Client: The target is a DUF3892 domain-containing protein from Chloroflexota, possibly just one domain of it. Its sequence is: MGTKKLDGLVEAVRYGPDGDIVAVRMYERRGPTYSDSKIISREELVKRLKKGQTIVAGERKMYLASTFQVRFPIRLAGEKGREKLVTTQETPPPHDQLDGVPVF

The starting binder is a nanobody, numbered sequentially along its chain: QVQLQESGGGLVQPGGSLRLSCAASGSISSPDYIGWYRQAPGKQREPVAISLSEDLIVYAEPVKGRFTISRDNAQNKVYLQMNSLKPEDTAVYYCWLDRRRIYLGSWGQGTQVTVSS

This is the structural model for those sequences.
């Protein structure tokens, strides 16, 4: 019955020297609207995902009435406490890996 | 580990329809992500239709209005109804399931769809 909206859309990712994500650039839901893009740490992103937020990778297309084009859900994979940030990988990789997400 | 098996692909003329099925060996539940992706030769796998929850379904722009994702929880199946097919829809179509509560994702093996006159 209710219409659930995306909680966030990640447009780009930055990896650190160890191979894991240090930050993402994403839009956040603010009630009925979305913020401008902002930088979110890995730690905050993981916290939001564990709270059950629906966060996806994709693009915001301004010329399509600010429509989101969703490519992949962003999810956690692996054992609790050692989860990796992934898109659609079956097996958790040794480091975070958001395939298809541009690097910034 | 959940096994996914797609079926329903084949050769169809432009303007035709196909219904793809994806059978899961385990239960499908409400918070799971379920999706259909496709991959044409020489291209990266791309989203087609993604059910992010029972209430939140997103479609890729080229298929909007033509394709419909649905599920049958009683039979642990997911469907993709594909209408008004175009040659550009030619690809291997993959089913995807992510069990969010246990951090476990799985791909099916794929089914070929060819749209050709």
């Amino acid at each position: 019955m209710g219409t659930k909206k995306l909680d966030g859309l990640v447009e780009a990712v930055r990896y650190g020297p160890d191979g894991d994500i240090v930050a993402v650039r994403m839009y956040e839901r603010r009630g009925p609207t979305y913020s401008d893009s902002k930088i979110i740490s890995r730690e905050e992103l993981v916290k939001r995902l564990k709270k059950g937020q629906t966060i996806v990778a994709g693009e915001r297309k301004m010329y399509l009435a600010s429509t989101f084009q969703v490519r992949f859900p962003i999810r956690l994979a692996g054992e609790k406490g050692r989860e990796k940030l992934v898109t659609t990988q079956e097996t958790p990789p040794p480091h975070d890996q958001l395939d298809g997400v541009p690097v910034f | 580990q959940v096994q996914l098996q797609e079926s329903g692909g084949g050769l169809v003329q432009p303007g035709g329809s196909l219904r793809l099925s994806c059978a899961a060996s385990g239960s499908i539940s409400s918070p799971d992500y379920i999706g259909w992706y496709r991959q044409a030769p020489g291209k990266q796998r791309e989203p087609v239709a993604i059910s992010l929850s029972e209430d939140l379904i997103v479609y890729a722009e080229p298929v909007k209005g033509r394709f419909t994702i649905s599920r049958d929880n009683a039979q642990n199946k997911v469907y993709l109804q594909m209408n008004s097919l175009k040659p550009e829809d030619t690809a291997v179509y993959y089913c995807w399931l992510d069990r969010r509560r246990i951090y476990l994702g799985s791909w099916g093996q794929g089914t070929q769809v060819t749209v050709s006159s």

Where does it sit?

Consultant: On a site that includes target strand residues Arg71, Phe72, Arg75 and Leu76, and loop residues Gln53, Pro73, Thr88 and Glu90. All structures and changes in binding here are computed predictions, not measurements.

Client: How do the binder's CDR3 mutations D98Y, L104S and G105D compare with the start?

Consultant: The candidate probably outperforms it by a wide margin, and becomes the running best. Binder Tyr98 gives up aspartate's salt bridge to target Arg75, but still lies against that residue and hydrogen-bonds to the Leu76 backbone. Binder Asp105 takes over the bridge, while Ser104 makes no lasting contact. The pose shifts: framework Tyr37 moves its hydrogen bond from the target's Arg71 backbone to that of Thr88, and framework Arg45 pairs with target Glu90. Engaging Arg75 with both a ring and a charge plausibly helps, though no mutation is isolated.

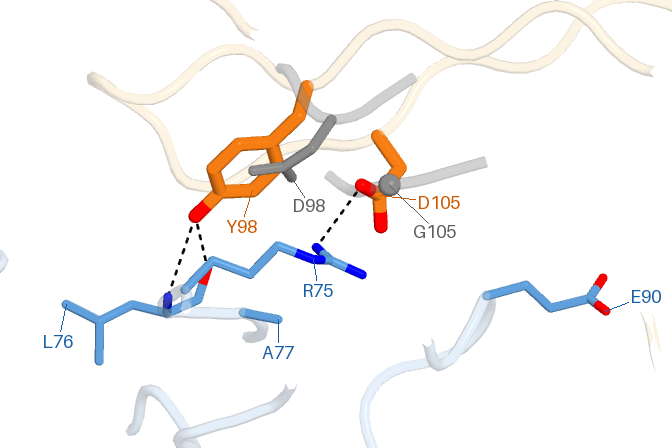
D98Y and G105D near target Arg75, Leu76 and Glu90, with old side chains gray, new ones orange and target residues blue. These views use one predicted model apiece and draw its polar contacts as dashes; the text goes by what most predictions agree on, which may be fewer bonds.

Client: After Y33L, Y103L and D105Y, does the binder attach better?

Consultant: No, it is predicted to attach far less well. In CDR1, Leu33 keeps tyrosine's contact with target Pro73; in CDR3, Leu103 keeps target Leu76 but loses Glu83. Binder Tyr105 rests against target Arg75 and Thr88, but cannot form a salt bridge. The pose shifts and framework Arg45 loses target Glu90, so lost charge pairing is a likely cost.

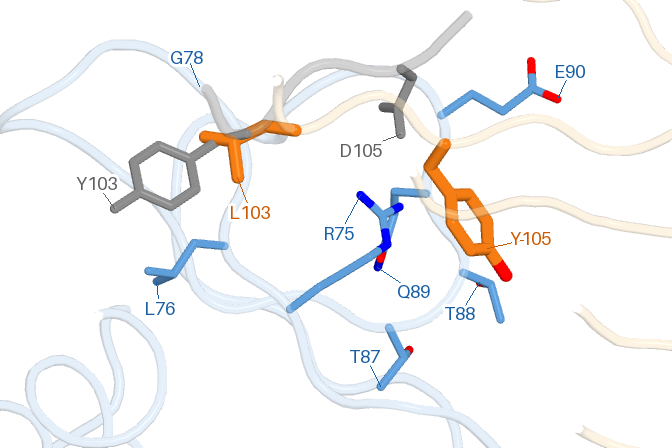
Y103L and D105Y near target Arg75, Leu76 and Thr88.

Client: Is the L56F, R100N candidate an improvement over the running best?

Consultant: No, it is a predicted step backward. In CDR2, Phe56 trades leucine's contact with target Thr3 for Leu6 and Val70. In CDR3, Arg100 hydrogen-bonds to the backbone of target Gly52 and Gln53, whereas Asn100 holds nothing steadily, perhaps because it is too short.

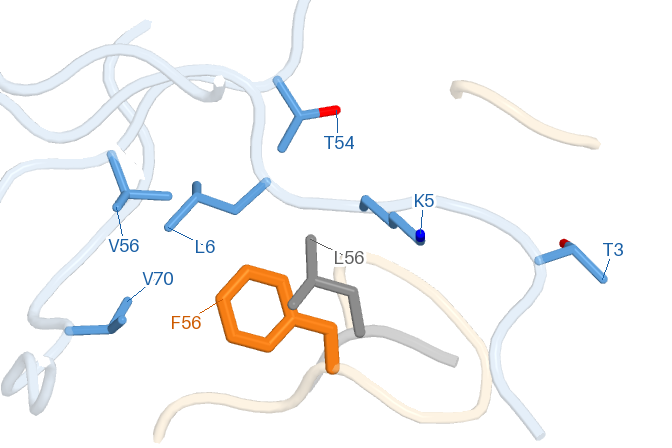
L56F near target Thr3, Leu6 and Val70.

Client: Would I50P, L52S and L56I, all in CDR2, bind less well?

Consultant: Yes, far less well in the prediction. The original side chains lie against target Phe72, Pro73 and Thr3, respectively, and the candidate has no reliable placement. Proline may distort the binder's backbone, and serine offers little nonpolar surface.

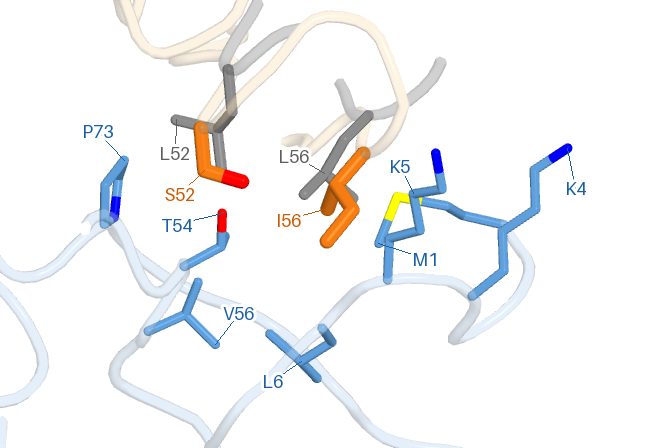
L56I and L52S near target Leu6, Thr54 and Pro73.

Client: Evaluate I50V, Y98R and R100H against the running best.

Consultant: They probably underperform it badly. No trustworthy complex emerges, so I can only reason from the old contacts. Valine shortens the side chain meeting target Phe72, Arg98 would bring positive charge beside target Arg75, and His100 may not reach the target backbone as arginine does.

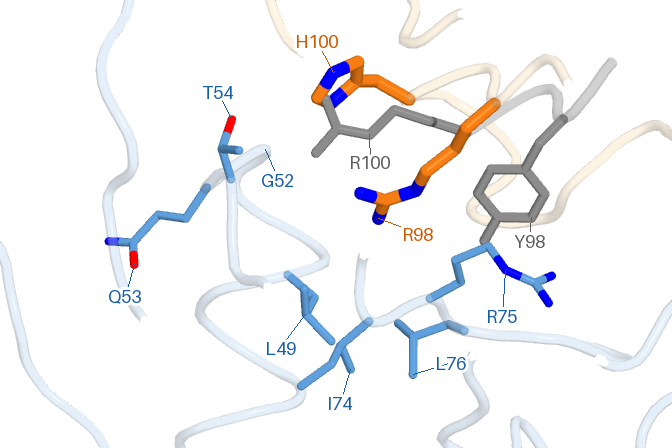
R100H and Y98R near target Gly52, Gln53 and Arg75.

Client: Does the binder attach better after D55E and L56A in CDR2?

Consultant: No, it is expected to attach less well. Binder Asp55 only grazes target Lys5, and Glu55 finds no stable partner. Ala56 gives up leucine's contact with target Thr3 and just brushes Met1, so lost packing may contribute.

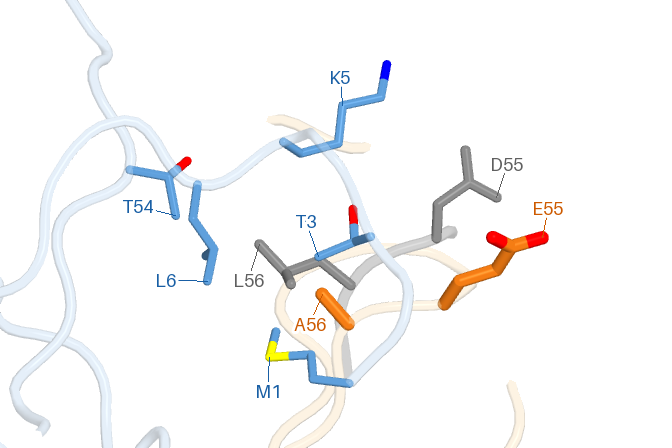
L56A and D55E near target Met1, Thr3 and Lys5.

Client: Is Y33I, I50F, L56Q an improvement?

Consultant: No, the prediction is a large step backward, with no dependable pose. The replaced residues touch target Pro73, Phe72 and Thr3, respectively. Isoleucine lacks tyrosine's flat face, phenylalanine may crowd Phe72, and glutamine is more polar than leucine; any of these could matter.

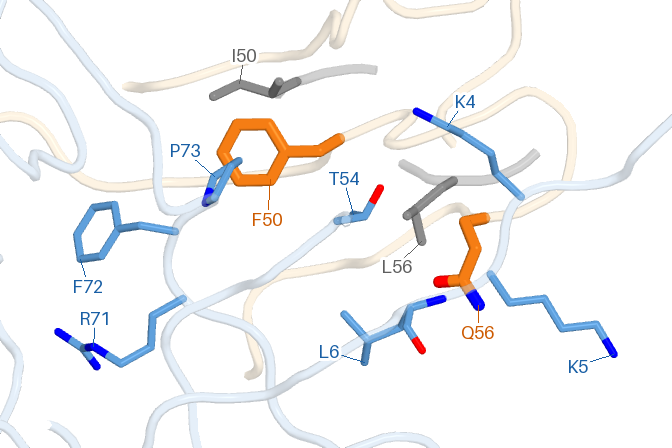
L56Q and I50F near target Leu6, Phe72 and Pro73.

Client: Would R100H with D105W bind less well?

Consultant: Yes, it is predicted to bind much less well, and its position on the target is uncertain. The mutations remove the arginine that bonds to target Gly52 and Gln53 and the aspartate that pairs with target Arg75. Neither ring seems a good substitute.

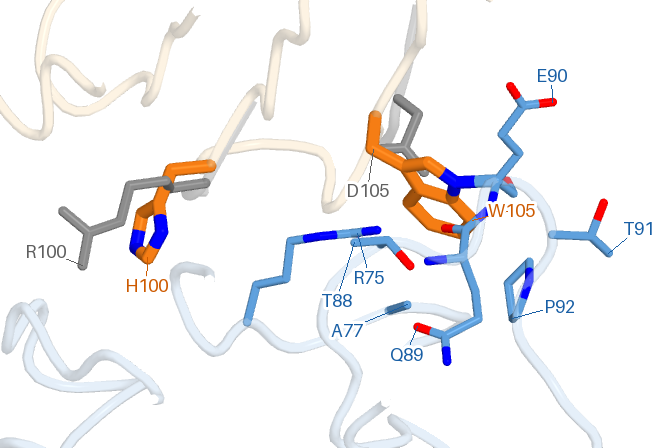
D105W and R100H, with target Arg75, Thr88 and Glu90.

Client: How do Y33A and L52I affect the binder?

Consultant: It probably falls far short of the running best, with no convincing docked arrangement. Binder Tyr33 and Leu52 both press against target Pro73. Alanine removes a ring and isoleucine moves a branch toward the backbone, which together may spoil that nonpolar fit.

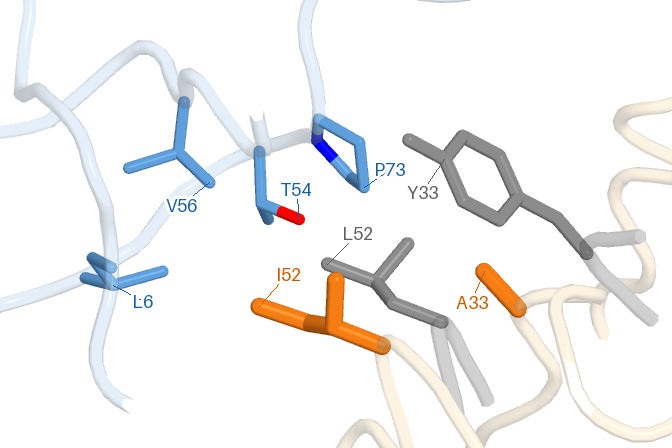
L52I and Y33A near target Val56 and Pro73.

Client: After S29Y and Y103V, does it attach better?

Consultant: Yes, it is predicted to attach better, and both mutations join the running best. CDR1 position 29 has no steady partner before or after. In CDR3, Val103 keeps target Leu76 and exchanges Glu83 for Ala77. A compact nonpolar side chain may suit those neighbors, although an indirect effect of Tyr29 remains possible.

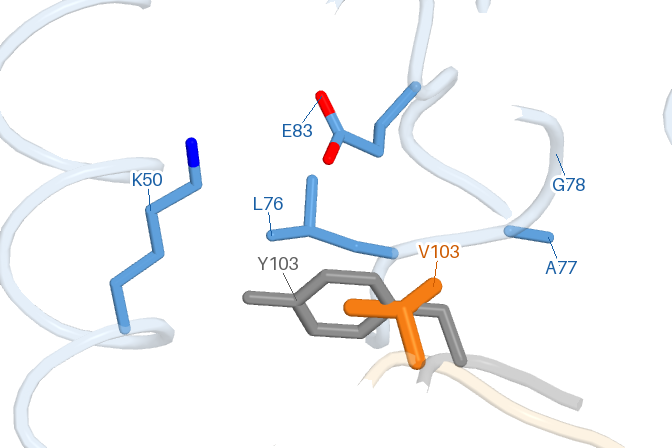
Y103V near target Leu76, Ala77 and Glu83.

Client: Is V103N with D105E an improvement on that?

Consultant: No, it is a big step backward in the prediction, and no pose is reliable. Asparagine would put a polar amide against target Leu76 and Ala77. Glutamate keeps the negative charge, but its extra length may misalign the bridge to target Arg75.

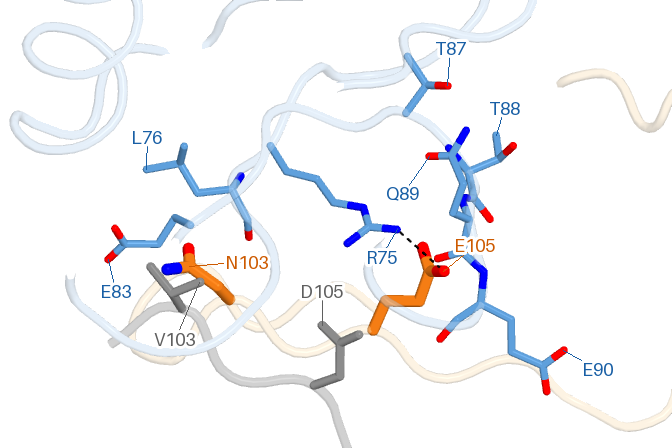
V103N and D105E near target Arg75 and Leu76.

Client: Would I34V with D55N bind less well?

Consultant: No, it is expected to bind better, and becomes the running best. CDR1 position 34 stays without a steady target contact, and binder Asn55 skims target Thr3 just as aspartate does. The contacts do not explain the gain.

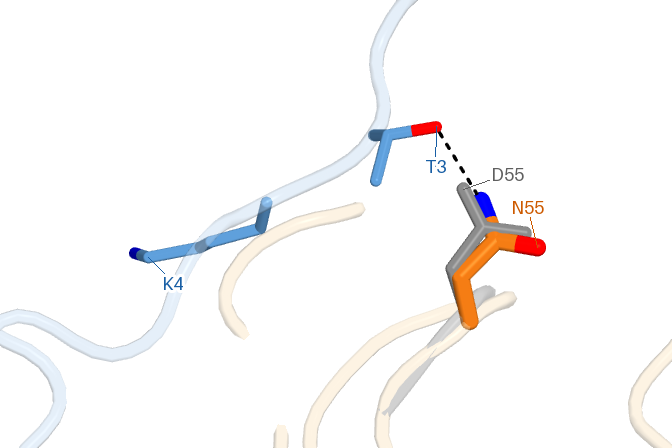
D55N near target Thr3 and Lys4.

Client: Evaluate Y98W and R100M against the running best.

Consultant: They probably underperform it greatly, leaving the binding mode unresolved. Binder Arg100 now bonds to target Thr54 as well as Gly52 and Gln53, and methionine's side chain cannot donate hydrogen bonds. Tryptophan may also be too bulky for tyrosine's place beside target Arg75 and Leu76.

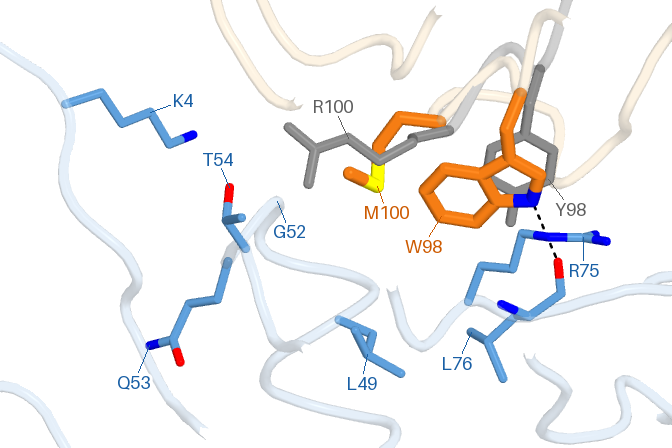
R100M and Y98W near target Gln53, Thr54 and Arg75.

Client: Does it attach better after L52I and R100T?

Consultant: No, it is modelled as attaching far less well. Binder Ile52 still meets target Pro73, but Thr100 keeps none of arginine's hydrogen bonds. Binder Pro47, Ile50 and Val58 also lose target Phe72, suggesting that the disturbance spreads beyond the mutated positions.

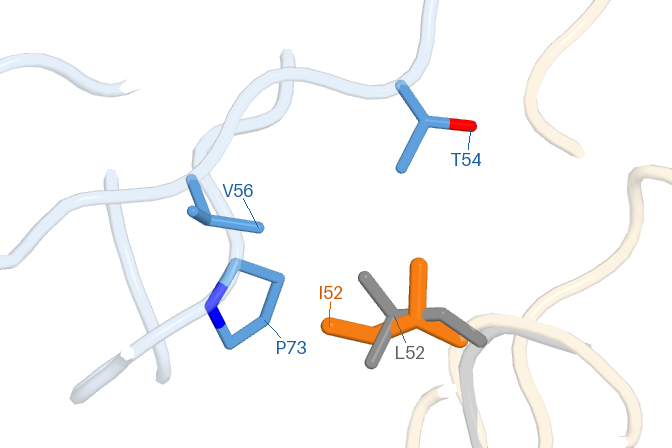
L52I near target Thr54, Val56 and Pro73.

Client: Is L56F with R100I an improvement?

Consultant: No, it is a large predicted setback. Binder Phe56 touches target Leu6, as leucine does in the running best. Ile100 rests against target Gly52 without arginine's hydrogen bonds. Binder Tyr33 gains contact with target Thr54, and binder Arg101 bonds to the target's Lys51 backbone, but these apparently do not compensate.

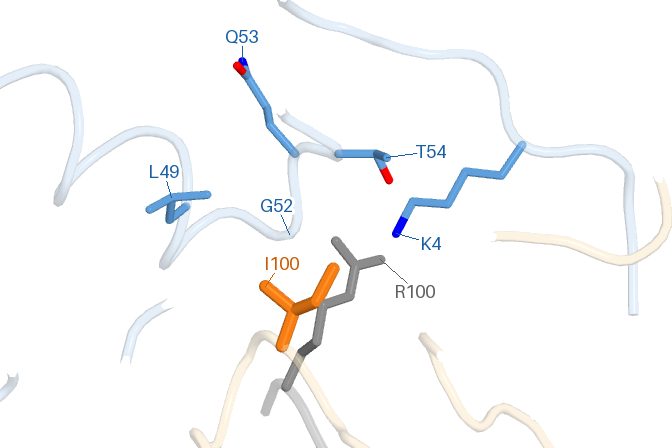
R100I near target Gly52, Gln53 and Thr54.

Client: Would L52R with L56G bind less well?

Consultant: Yes, far less well by prediction, with no credible pose. These CDR2 leucines lie against target Pro73 and Leu6, respectively. Arginine would bring charge to a nonpolar contact, while glycine removes the side chain and may loosen the loop.

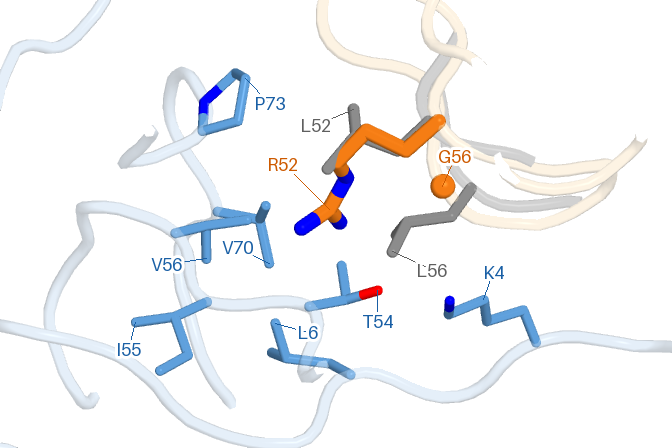
L52R and L56G, laid onto the earlier design's pose, near target Leu6 and Pro73.

Client: Which design comes out best overall?

Consultant: The one carrying S29Y, I34V, D55N, D98Y, Y103V, L104S and G105D. It is predicted to bind far better than the start, with a confidently modelled interface. Its sequence is: QVQLQESGGGLVQPGGSLRLSCAASGSIYSPDYVGWYRQAPGKQREPVAISLSENLIVYAEPVKGRFTISRDNAQNKVYLQMNSLKPEDTAVYYCWLYRRRIVSDSWGQGTQVTVSS

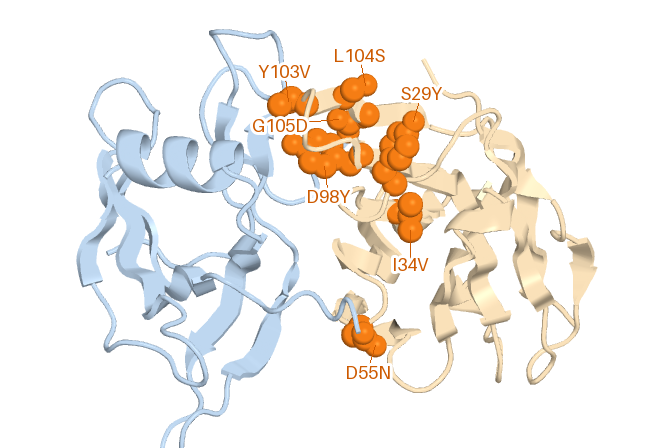
The final complex, with the target pale blue, the binder pale orange and side chains that differ from the start as orange spheres.

Client: What does this target want from a binder?

Consultant: The predictions favor surrounding target Arg75 with aromatic residues, binder Trp96 and Tyr98, and a short acidic partner, Asp105. They favor a long hydrogen-bond donor, binder Arg100, for target Gly52, Gln53 and Thr54, and a compact nonpolar residue, binder Val103, against target Leu76 and Ala77.

Target Phe72 and Pro73 appear to want the nonpolar surface supplied by binder Tyr33, Ile50, Leu52 and Val58, while binder Leu56 covers target Leu6. The framework takes part too, with Tyr37 bonding to the target's Thr88 backbone and Arg45 pairing with target Glu90.

The predictions argue against replacing binder Arg100 or Asp105, putting positive charge or extra bulk at 98, making 103 polar, or altering the side chains at 33, 50, 52 and 56. Every candidate combines mutations, so each of these preferences is an inference.